# Side-chain replacements in a minibinder against a DUF86 protein

The target was a DUF86 domain-containing protein from a Flavobacteriales bacterium, and the sequence used may represent a single domain. Its binding site was a helical surface of aromatic and aliphatic side chains mixed with polar and charged groups.

Target sequence: MERLEGFYADILRAIELIEDFLAQGHIDSFEAYTKHAMVRSAVERQLGIIGEAVNQIRKLDPAHPIPEADRIVQFRNRLIHSYDTIDDTFVWPIIQKHLHVLKATIRRALGQ

Starting minibinder, 64 residues: MSRREELREQMKALIVEAGITLPEEVEPLEKRIEIFLDFFFEMGLEDEVLESFKYYLKKFKENN

All structures and binding effects described here were computed and would need to be confirmed by experiment.

The starting binder engaged the site through helix 2, helix 3 and the loop between them. Each variant carried replacements in the binder and was compared with the running best from which it was made.

## Helix 2 and the polar edge of the site

The first variant combined F36L and E42Q in helix 2 with E51V in helix 3. Binder F36 had rested against target T89 and F90, E42 had formed a salt bridge with target R78 and a backbone hydrogen bond with target R71, and E51 had grazed target F30. Predicted binding was weaker. Q42 hydrogen-bonded to target Q74 and R78, and V51 met target F30, but L36 no longer reached target T89. Reduced packing may have contributed, although no replacement was isolated.

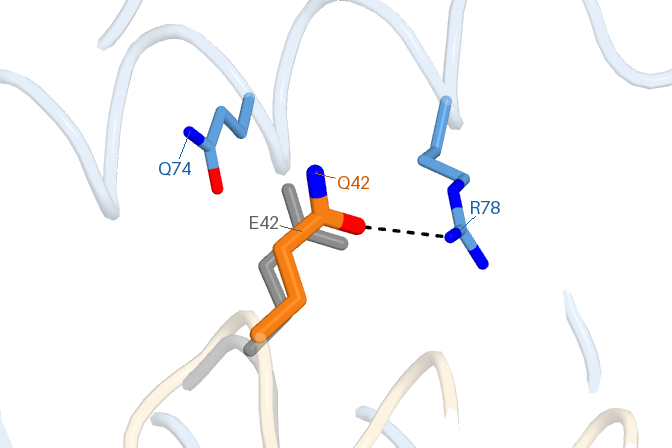
E42Q beside target Q74 and R78, with the old side chain in gray, the new one in orange and target residues in blue. Dashes in these pictures mark polar contacts in a single prediction; a bond that most other predictions lack is treated as absent in the text.

F40Y, E42M and K59I changed a ring lying against target F90 and P93, the glutamate paired with target R78, and a helix 3 lysine paired with target D87 and D88. This variant was a far poorer predicted binder. It could not be placed reliably on the target, so lost charge pairing and a poorly accommodated tyrosine hydroxyl remained only possible causes.

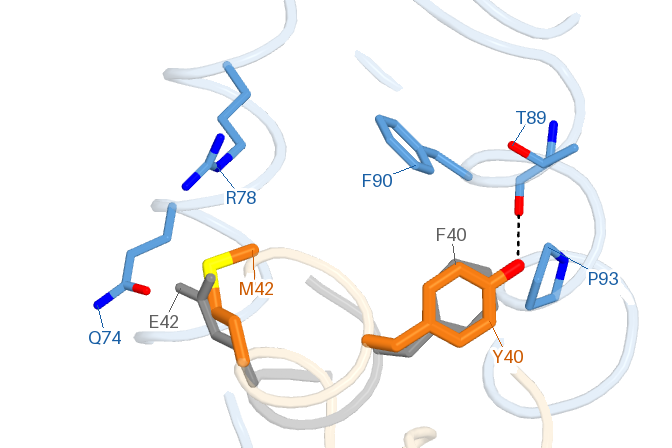
E42M and F40Y with target Q74, R78, T89, F90 and P93.

E42W replaced the same glutamate, while L45F changed a loop leucine that touched target P93, I94, K97 and H98. The pair was predicted to be damaging. No dependable binding geometry emerged, perhaps because the larger rings crowded the end of helix 2.

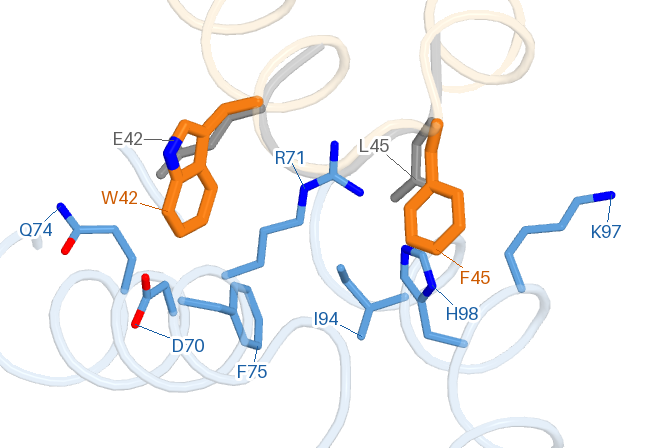
L45F and E42W, laid onto the earlier design's pose, with target D70, R71, Q74, F75, I94, K97 and H98.

E42Q was next paired with Y55N, altering the partner of target R78 and a helix 3 tyrosine that lay against target F30 and E31. Predicted binding was stronger, and this variant became the running best. Q42 kept the backbone bond to target R71 and hydrogen-bonded to target Q74 and R78, while N55 still touched target F30. Elsewhere, binder R32 gained a salt bridge with target D87. An amide can both donate and accept hydrogen bonds, which may suit this edge, but E42Q had also appeared in a poorer variant, and neither replacement could be credited alone.

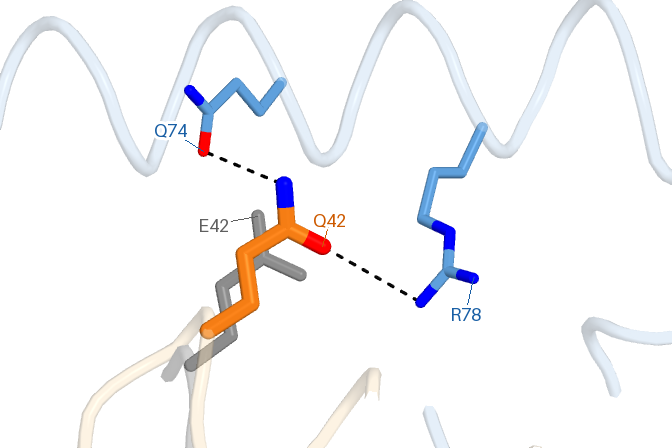
E42Q with target Q74 and R78.

## Helix 3 and the hydrophobic center

E48D shortened a helix 3 glutamate that formed a salt bridge with target K97. The result was a poorer predicted binder. D48 preserved that pairing, so its own contacts did not explain the decline, although binder R32 lost its bridge to target D87.

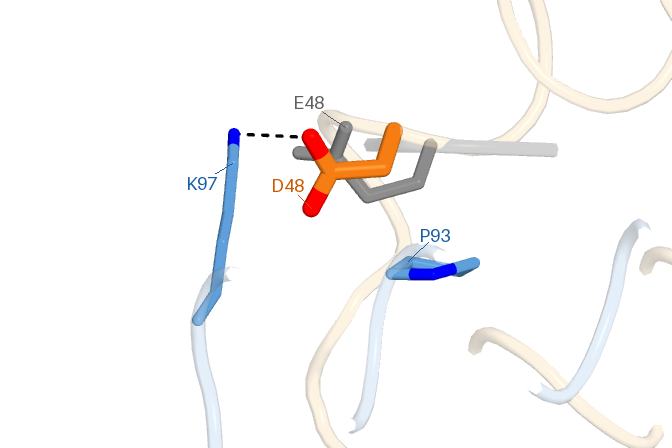
E48D with target P93 and K97.

S52H replaced a helix 3 serine that hydrogen-bonded to the backbone of target T89. Predicted binding was much weaker, and the complex could not be modelled with confidence. A position so close to the target backbone probably had little room for an imidazole ring.

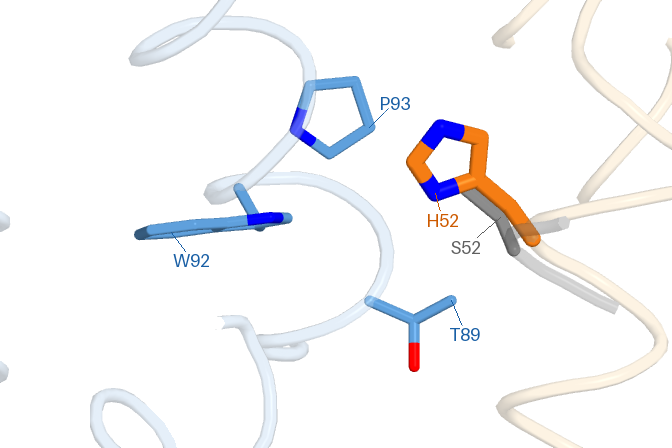
S52H with target T89, W92 and P93.

F39W and M43Y enlarged two helix 2 residues. Binder F39 had nestled among target F75, R78, I86, F90 and I94, and M43 had contacted target R71, F75 and H98. The combination was predicted to be severely damaging. Its placement was uncertain, but the added bulk may have overfilled a closely fitted region.

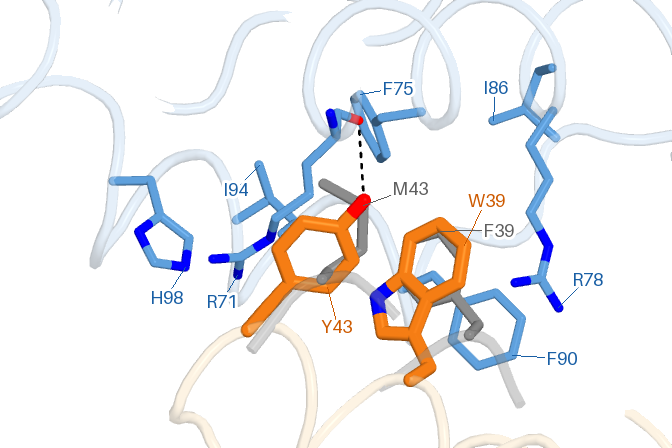
M43Y and F39W with target R71, F75, R78, I86, F90, I94 and H98.

Another variant joined I35E in helix 2 with E48D and Y56I in helix 3. The original residues had touched target T85 and F90, target K97, and target T89, respectively. It was a much poorer predicted binder, with no trustworthy bound arrangement. Placing a charge beside target F90 was one plausible cost, inseparable from the other changes.

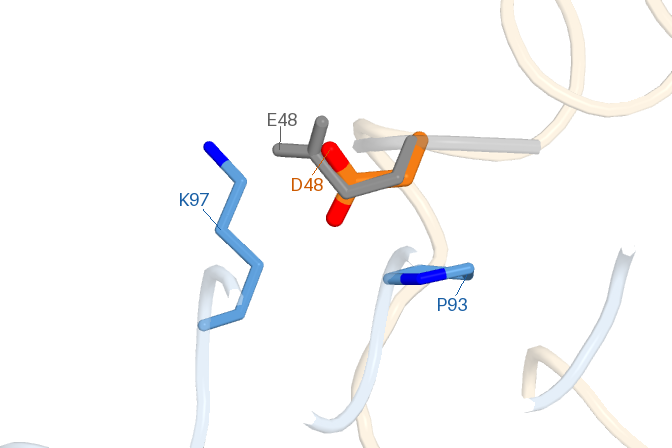
E48D shown against target P93 and K97.

## The acidic patch and neighboring aromatic surface

R32F replaced a helix 2 arginine that bonded to the backbone of target D84 and paired with target D87. Predicted binding weakened. F32 settled against target F90, which binder I35 ceased to touch. The ring apparently offered little net packing in exchange for a positive charge near acidic target residues.

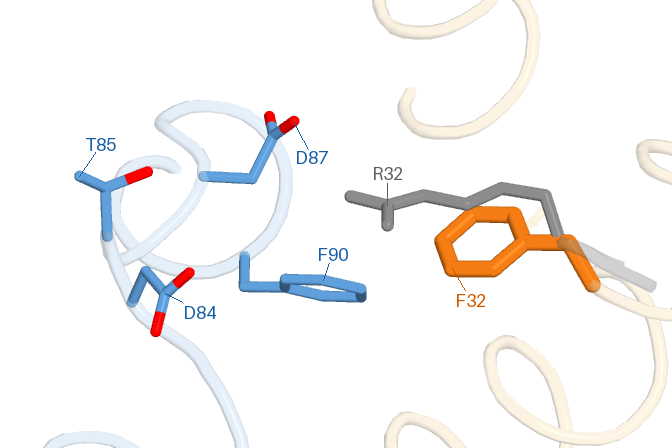
R32F with target D84, T85, D87 and F90.

K59L changed the helix 3 lysine that leaned on target F30 and formed a salt bridge with target D88. It was predicted to be tolerated, with binding about unchanged, and the running best was retained. L59 contacted target F30 and T34, suggesting that nonpolar packing offset the lost charge pair.

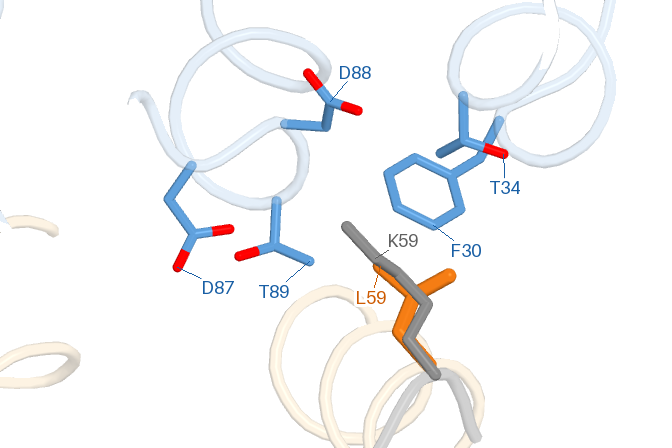
K59L with target F30, T34, D87, D88 and T89.

F40W enlarged the helix 2 ring that sat against target F90 and P93. The replacement was predicted to be advantageous and was carried forward. W40 kept those contacts and reached target I94, which binder F39 relinquished. Binder E48 gained a hydrogen bond to target H98 as M43 lost one, and binder E51 paired with target K97. The broader indole probably covered this hydrophobic surface more fully.

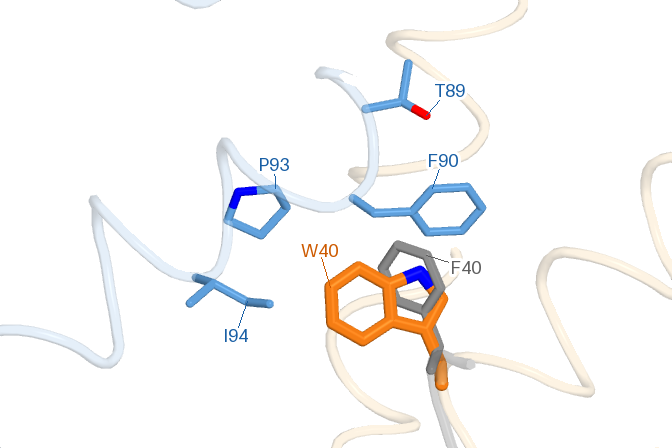
F40W with target T89, F90, P93 and I94.

## The flanks of the interface

P28A, E48D and K59L were then introduced together. Binder P28, in helix 2, had no persistent target contact, E48 engaged target P93, K97 and H98, and K59 met target F30 and D88. This variant was a better predicted binder and became the running best. A28 stayed clear of the target, D48 kept the glutamate's partners, and L59 touched target F30 and T85. Binder F36 and Y56 both gained contact with target I86. Before W40 was present, E48D alone had been unfavorable and K59L neutral, so the gain could have reflected P28A, the new background or the combination.

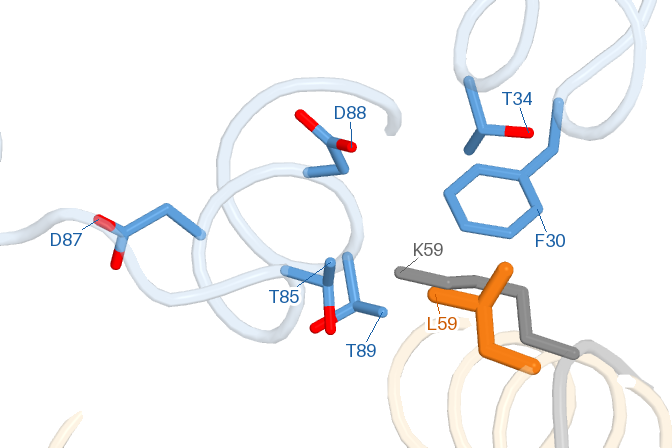
K59L with target F30, T34, T85, D87, D88 and T89.

M43Q, G44I and D48H spanned the connecting loop. Binder M43 had lain against target R71 and F75, G44 had skimmed target R71, and D48 had engaged target P93, K97 and H98. Predicted binding was far weaker. Q43 and I44 touched target R71, but Q43 missed target F75. H48 kept a hydrogen bond to target H98, yet neither it nor binder E51 formed a salt bridge with target K97. Losses of hydrophobic contact and charge pairing may both have mattered.

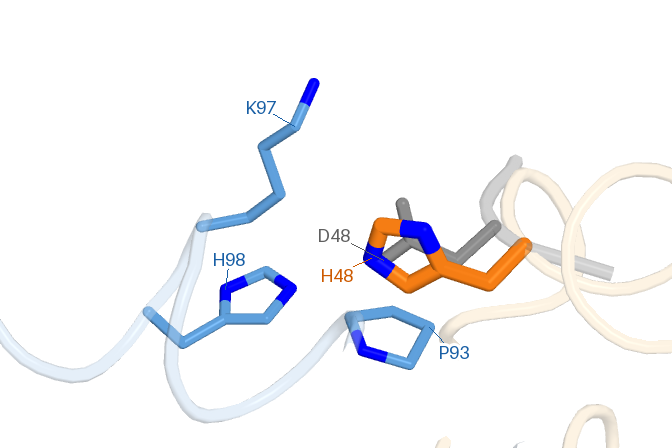
D48H with target P93, K97 and H98.

R32G removed a side chain that by now only brushed target I86. The variant was a poorer predicted binder. G32 made no lasting contact, and the direct interactions offered little explanation. Glycine may have destabilized helix 2, or the arginine may have supplied longer-range attraction to the target's acidic patch.

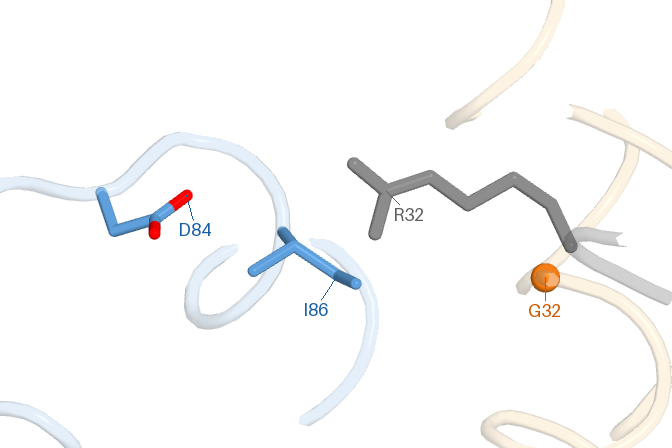
R32G with target D84 and I86.

S52N substituted an amide for the hydroxyl of the serine bonded to the backbone of target T89. It was predicted to be highly damaging and left the binding mode unresolved. As with histidine, a polar group was not enough, which suggested that this position required serine's small size or particular bonding geometry.

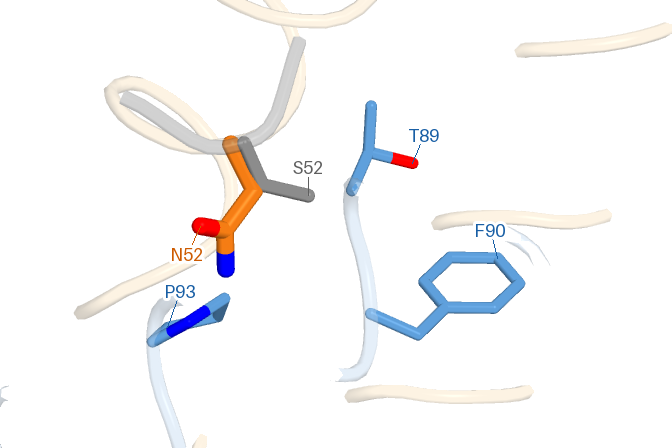
S52N with target T89, F90 and P93.

L29A in helix 2 and V49I in helix 3 altered residues that did not consistently touch the target. Predicted binding was essentially unchanged, and neither was kept. Both new side chains also stayed off the interface, which probably explained the tolerance, although binder Y56 lost contact with target T89.

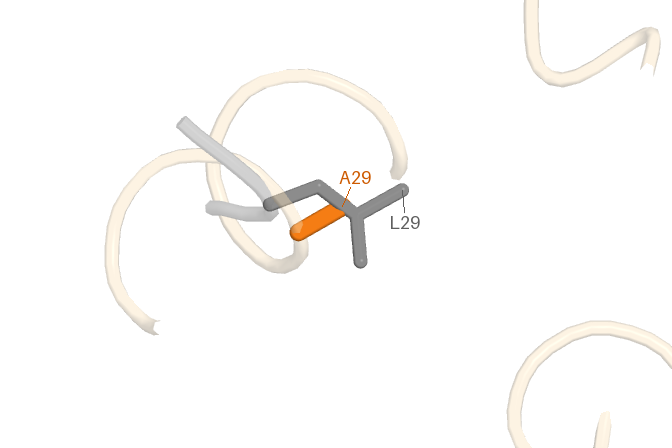
L29A, with no target residue near enough to be drawn.

W40F, D48Q and S52A changed the indole on target F90, P93 and I94, the aspartate bonded to target K97 and H98, and the serine bonded to target T89. The result was a far poorer predicted binder. F40 fell short of target I94, Q48 touched target K97 without a salt bridge, and A52 only grazed target T89 and P93. Binder E51 also lost its pairing with target K97. These losses probably accumulated, though their shares could not be separated.

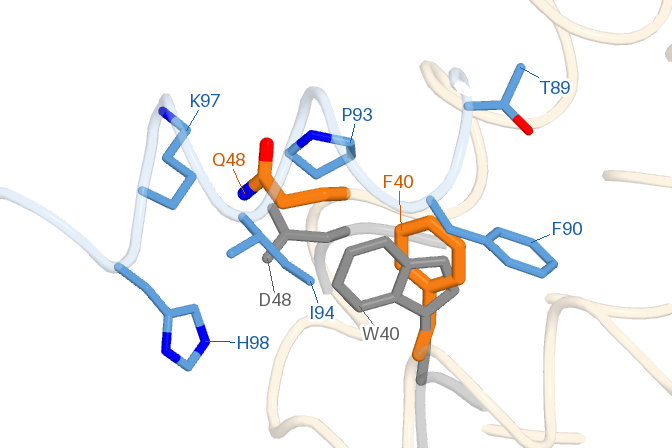
W40F and D48Q with target T89, F90, P93, I94, K97 and H98.

## The whole interface

The best design overall carried P28A, F40W, E42Q, E48D, Y55N and K59L. It was a far better predicted binder than the starting design, and its interface was modelled with confidence.

Final sequence: MSRREELREQMKALIVEAGITLPEEVEALEKRIEIFLDFWFQMGLEDDVLESFKNYLKLFKENN

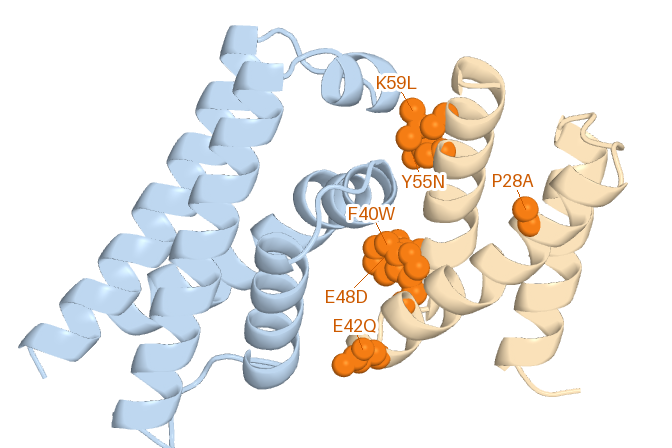
The final complex, with the target in pale blue, the binder in pale orange and side chains that differ from the start as orange spheres.

The predictions favored a hydrophobic face on binder helix 2, where F36, F39, W40 and M43 together covered target F75, I86, F90, P93 and I94. Tryptophan at binder position 40 was the only replacement that improved predicted binding when tested alone. Beside this core, they favored a small hydrogen-bonding serine at binder position 52, against the backbone of target T89.

Support for the edges came largely from combined replacements. The preferred design placed binder Q42 by target Q74, acidic binder residues 48 and 51 by target K97, and binder N55 and L59 against target F30. Binder Y56 added aromatic contact with target I86 and T89.

The predictions disfavored larger residues at binder position 52 and the exchange of R32 for phenylalanine or glycine. With less certainty about individual causes, they also disfavored bulkier aromatics at binder positions 39, 42, 43 and 45, a charge at 35, a polar amide at 43, and loss of the negative charge at 48.